The target was a DUF4250 domain-containing protein from Bacteroidales.

Target sequence: MDYLPKNPAILVSSVNMLLRDEEFDTLESLCYHFNEDVEKLKAYLHDAGYVYSEEQHQFRPIGFDD

Starting nanobody (VHH), numbered sequentially along the chain: EVQLVESGGGLVQAGGSLRLFCAASGFTVSSYFISWLRQAPGKRREWVALISLLGTTFYADSVKDRFTISRDNAKNTVSLQMNSLKPEDTAIYFCARLKPGAETVYDSSYDYWGQGTQVTVSS

All structures and binding outcomes here were computed predictions, and none was measured in an experiment.

## Mutant 1: L53K

L53K changed a CDR2 leucine that rested against the target's Asp47 and shared a backbone hydrogen bond with it. Predicted binding went up, and the mutant became the current lead. Lys53 kept both contacts and added a salt bridge to Asp47. Placing a positive charge beside this acidic side chain probably accounted for the gain.

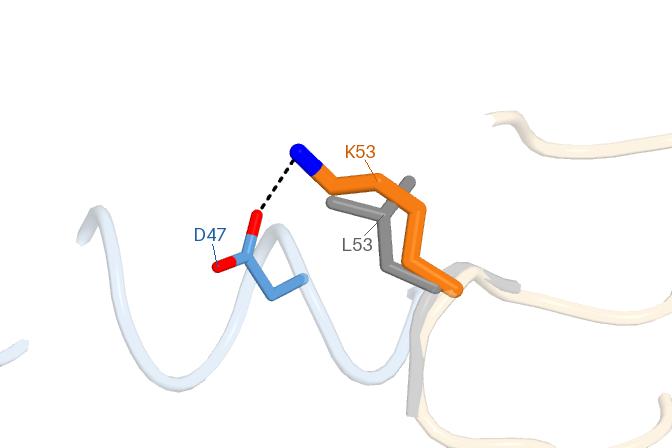
L53K beside target Asp47, with the old side chain in gray, the new one in orange and the target in blue. Each close-up shows one of several predicted models, with close polar atoms joined by dashes; the text follows the consensus of the predictions, so the two can differ.

## Mutant 2: T104S

T104S removed a methyl group from a CDR3 threonine that only grazed target Ile62. The mutant was a stronger predicted binder than the current lead and replaced it. Ser104 lay lightly against Ile62, Gly63 and Asp66, while the binder's Val105 stopped packing against Asp66. These small shifts did not explain the improvement.

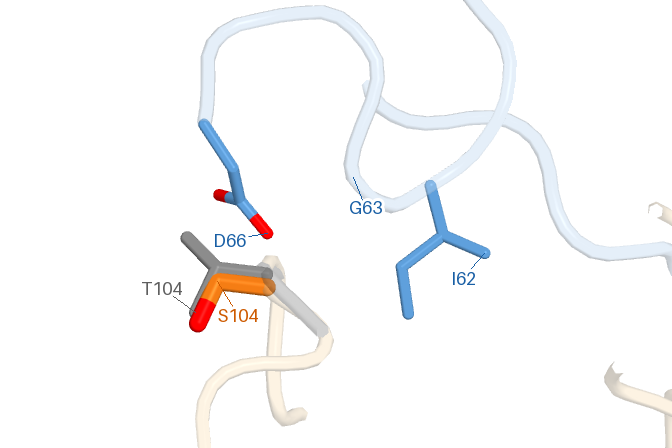
T104S with target Ile62, Gly63 and Asp66.

## Mutant 3: F58W+S104Q

F58W+S104Q enlarged two residues: Phe58 in CDR2, which lay against target Gly49, Tyr50 and Pro61, and Ser104, which skimmed Ile62, Gly63 and Asp66. The predicted outcome was a loss of affinity, so neither substitution was kept.

Trp58 retained the packing and gained a hydrogen bond to the backbone of target Ala48, but the binder's Ser52 lost its own bond to that backbone. Gln104 made only faint contact with Ile62 and Asp66. The larger ring may have disturbed CDR2, although its effect could not be separated from that of the glutamine.

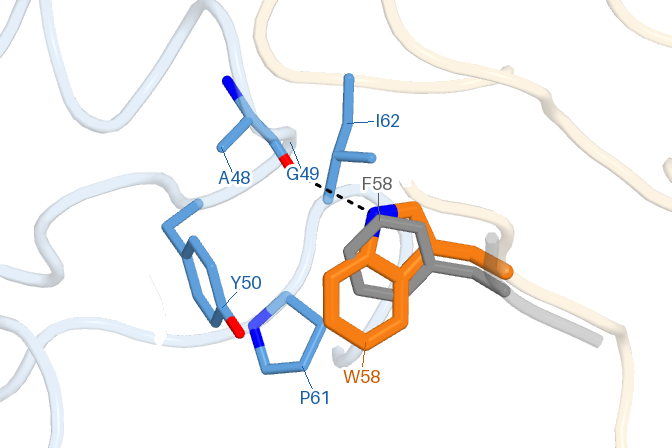
F58W with target Ala48, Gly49, Tyr50, Pro61 and Ile62.

## Mutant 4: G101R

G101R put a long, charged side chain on a CDR3 glycine that just reached target His46. Predicted binding fell sharply, and the current lead stood. The mutant could not be placed reliably on the target. Arginine may have been too bulky, or the loop may have needed a backbone shape that glycine adopts more easily.

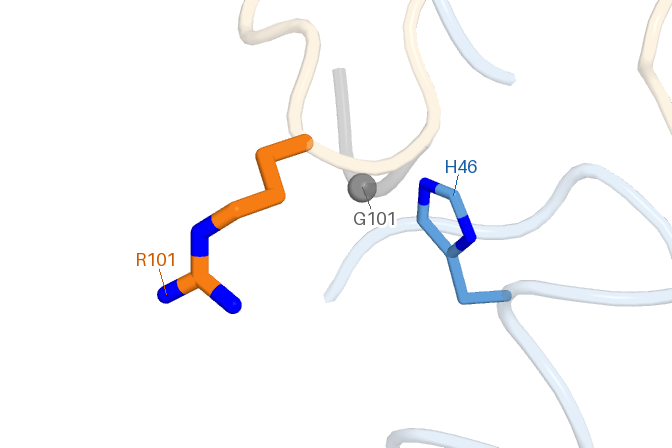
G101R laid onto the current lead's pose, near target His46.

## Mutant 5: K53Y

K53Y replaced the lysine that held target Asp47 through packing, a backbone hydrogen bond and a salt bridge. The mutant was a far weaker predicted binder than the current lead and was dropped. No trustworthy binding pose emerged. Tyrosine could not supply the salt bridge, but the uncharged leucine had docked without one, so the bulky ring was probably a problem as well.

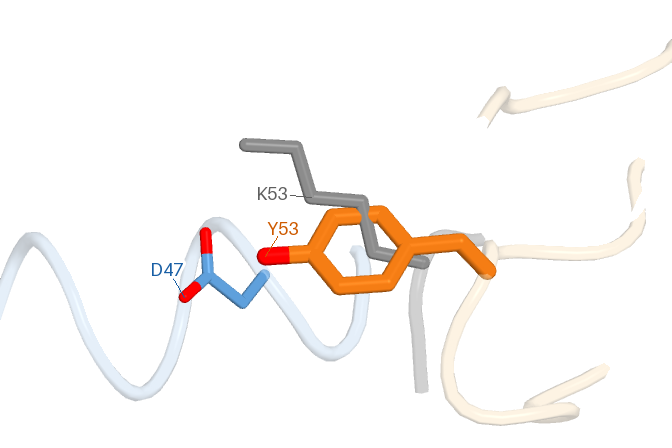
K53Y beside target Asp47.

## Mutant 6: G101L

G101L placed a hydrophobic side chain at the glycine that brushed target His46. The result was a large predicted loss of affinity, and Gly101 stayed. Leu101 hardly engaged His46 either, and the binder's Lys53 lost its packing against Asp47. Since both leucine and arginine were costly here, the likely requirement was glycine's small size or backbone freedom.

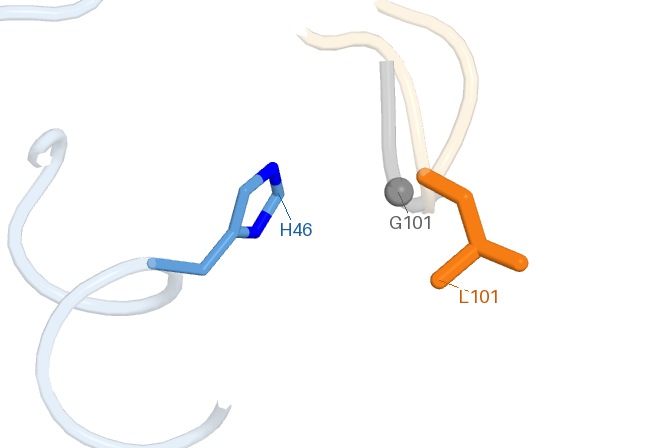
G101L near target His46.

## Mutant 7: L54F

L54F altered a CDR2 leucine that packed against target Asp47 and Ala48 and made a backbone-to-backbone hydrogen bond with Asp47. Modelled binding went down, so leucine was retained. Phe54 kept the packing and also reached target Tyr44, but its backbone bond disappeared, as did the bond from the binder's Ser52 to Ala48. Fitting the ring probably pushed the loop out of its hydrogen-bonding position.

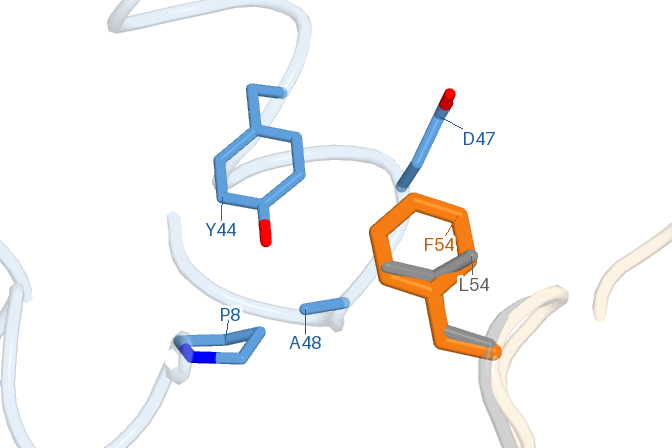
L54F with target Pro8, Tyr44, Asp47 and Ala48.

## Mutant 8: F58Y+V105R

F58Y+V105R changed both CDR2 and CDR3. Phe58 had covered target Gly49, Tyr50 and Pro61, while Val105 had sat against Ile62 and Gly63 and hydrogen-bonded through its backbone to Asp66. This mutant was expected to bind far more weakly than the current lead and was set aside. Its position on the target was too uncertain to assign contacts. Both substitutions brought polar groups into largely nonpolar contacts, and either or both could have caused the loss.

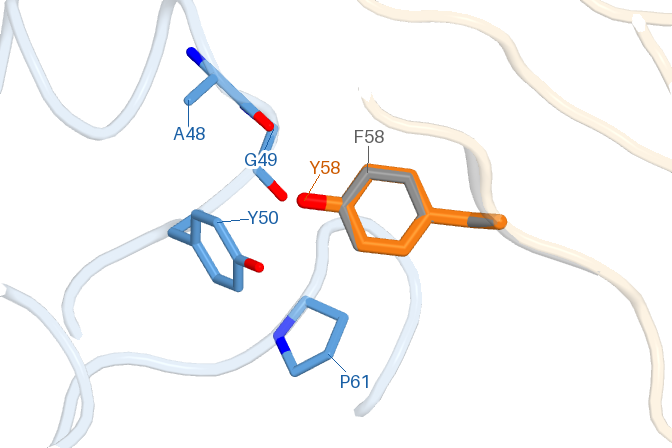
F58Y laid onto the current lead's pose, with target Ala48, Gly49, Tyr50 and Pro61.

## Mutant 9: V105Q

V105Q changed only the valine that contacted target Ile62, Gly63 and Asp66. The prediction was a large loss of affinity, leaving the current lead in place. No dependable complex was obtained. A compact hydrophobic side chain probably suited Ile62 better than a long polar one. This made V105R a plausible contributor to the previous result, without clearing F58Y.

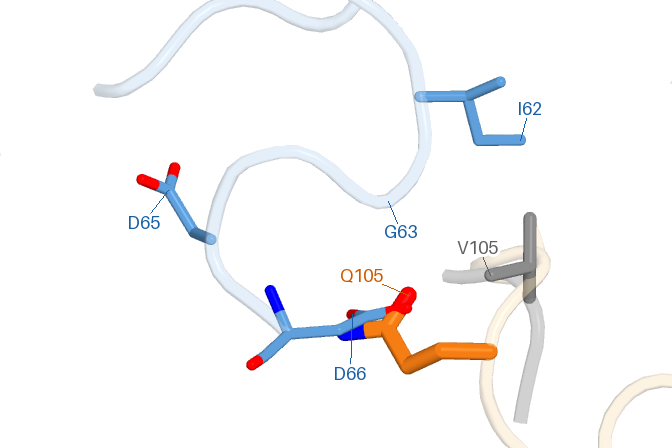
V105Q laid onto the current lead's pose, with target Ile62, Gly63, Asp65 and Asp66.

## Mutant 10: S52G

S52G removed a CDR2 side chain that hydrogen-bonded to the backbones of target Asp47 and Ala48 and packed against Ala48. Computed binding dropped steeply, and serine was kept. The mutant had no well-defined pose. Losing the hydroxyl probably removed an anchor, and glycine may also have loosened the loop.

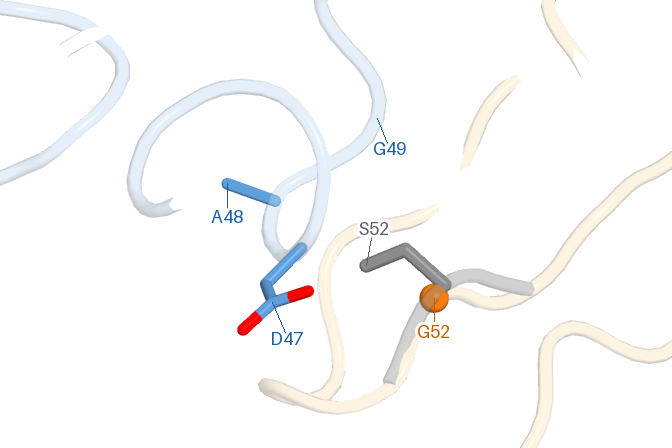
S52G with target Asp47, Ala48 and Gly49.

## Mutant 11: T56I

T56I replaced a CDR2 threonine that hydrogen-bonded to the backbone of target Ala48. The mutant was modelled as a stronger binder and became the current lead. Ile56 gave up the hydrogen bond and packed against Ala48 instead. Nonpolar contact with alanine may have been worth more than a bond that had to compete with water.

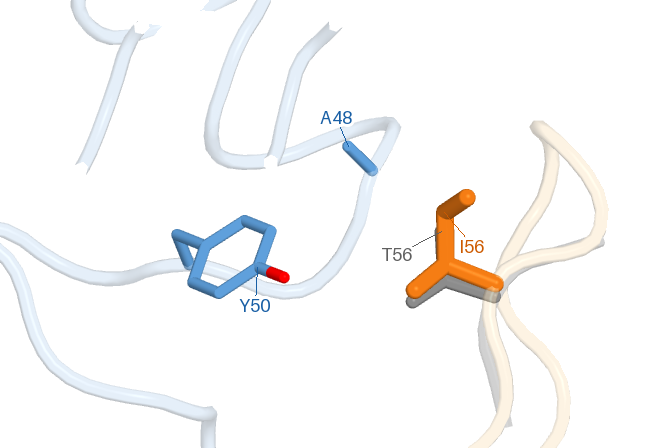
T56I with target Ala48 and Tyr50.

## Mutant 12: S52L+F58L

S52L+F58L put leucines in place of the serine bonded to target Asp47 and Ala48 and the ring lying across Ala48, Gly49, Tyr50 and Pro61. A large loss of affinity was predicted, and the pair was discarded. The binding geometry was left unresolved. Removal of the serine hydroxyl could have been enough, judging by S52G, so the cost of F58L remained unknown.

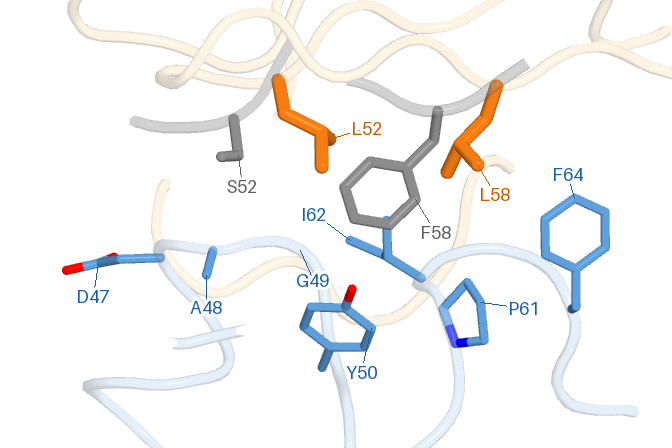
S52L+F58L with target Asp47 through Tyr50, Pro61, Ile62 and Phe64.

## Mutant 13: F33H+Y106R

F33H+Y106R exchanged two aromatic residues. Phe33 in CDR1 had contacted target His46, Asp47, Gly49 and Ile62, and Tyr106 in CDR3 had leaned on Asp66. Predicted binding rose, and both substitutions entered the current lead.

His33 lost the Gly49 contact, kept the others and added a hydrogen bond to the His46 backbone. Arg106 still packed against Asp66. Elsewhere in the binder, Leu98 took over from Leu50 in touching Ile62, Glu103 gained a backbone-to-backbone bond with Gly63, and Phe58 lost contact with Ala48. The new hydrogen bonds may have helped, as may a positive charge near Asp66, though no salt bridge appeared. Neither substitution was tested alone.

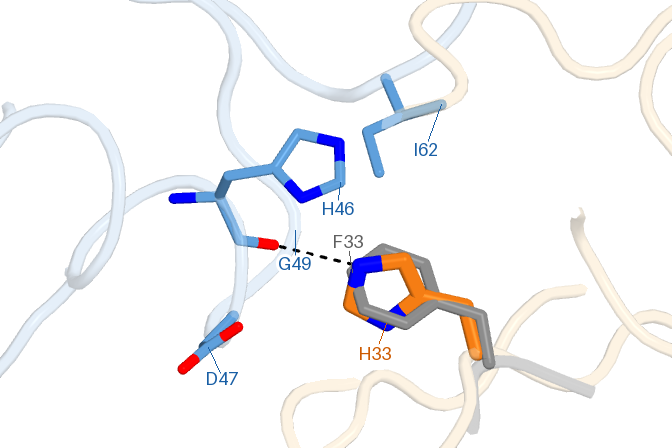
F33H with target His46, Asp47, Gly49 and Ile62.

## Mutant 14: I56L

I56L moved the branch point of the side chain resting on target Ala48. The mutant was predicted to be about as effective a binder as the current lead, which kept Ile56. Leu56 contacted target Ala9 instead, and the binder's Leu54 picked up Pro8. One set of small nonpolar contacts apparently compensated for another.

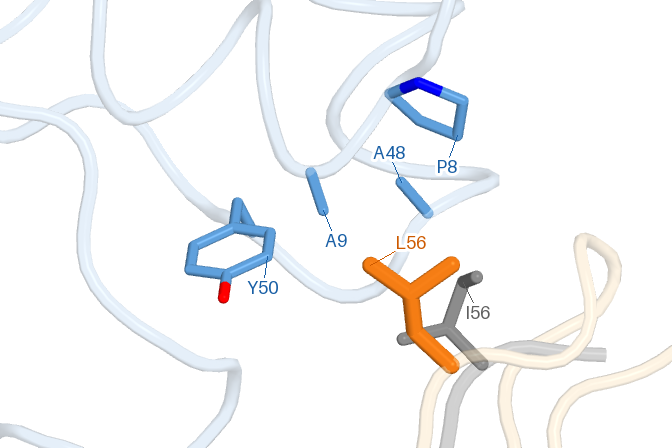
I56L with target Pro8, Ala9, Ala48 and Tyr50.

## Mutant 15: S52F

S52F put an aromatic ring in place of the serine bonded to the target backbone at Asp47 and Ala48. The computed outcome was a large loss of affinity, and the substitution was not kept. No convincing docked arrangement was found. Like glycine and leucine, phenylalanine lacked the hydroxyl, which was the likely common cause, and its bulk may have added crowding.

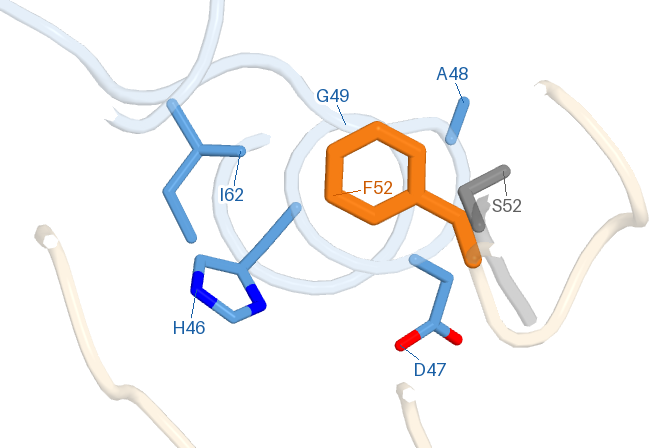
S52F with target His46 through Gly49 and Ile62.

## Mutant 16: A102S

A102S added a hydroxyl to a CDR3 alanine whose backbone hydrogen-bonded to target His46. Predicted binding stayed about level, and the current lead was unchanged. Ser102 made the same bond and nothing new, suggesting that this main-chain contact was indifferent to a small side-chain change.

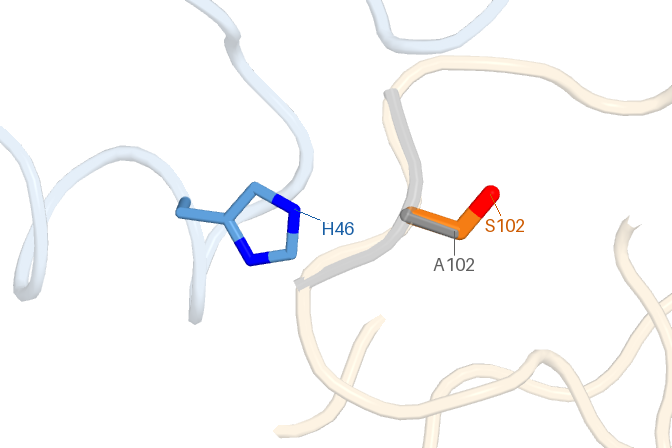
A102S beside target His46.

## The resulting design

The best design was mutant 13, carrying F33H+L53K+T56I+T104S+Y106R. It was predicted to bind far better than the starting nanobody, and its interface was modelled with confidence.

Final sequence: EVQLVESGGGLVQAGGSLRLFCAASGFTVSSYHISWLRQAPGKRREWVALISKLGITFYADSVKDRFTISRDNAKNTVSLQMNSLKPEDTAIYFCARLKPGAESVRDSSYDYWGQGTQVTVSS

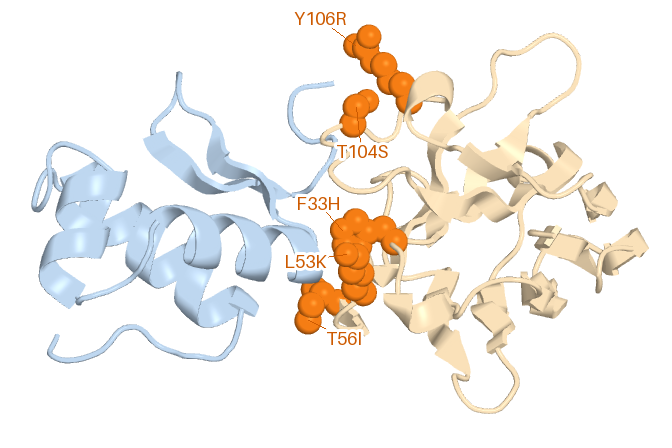
The whole final complex, with the target in pale blue, the binder in pale orange and side chains that differ from the start as orange spheres.

## What the predictions favored

The predictions favored a binder that held two stretches of the target, His46 to Val51 and Pro61 to Asp66. At the helix end formed by Asp47 and Ala48, CDR2 did best with a small hydrogen-bonding serine at 52, a positive lysine at 53, leucine at 54 and a branched hydrophobic residue at 56. The binder's Phe58 covered Gly49, Tyr50 and Pro61, although its replacements were only tested in pairs.

In CDR3, the preferences were glycine at 101, alanine or serine at 102, serine over threonine at 104, and a compact nonpolar valine at 105 against target Ile62. The binder's His33 and Arg106 were favored together, facing His46 and Asp66 respectively.

The predictions argued against removing the Ser52 hydroxyl, placing aromatic rings at 53 or 54, adding bulk at 101, and putting a long polar side chain at 105. Mutants that gained a new contact while losing CDR2's hydrogen bonds from Ser52 or Leu54 to the target backbone were predicted to bind less well.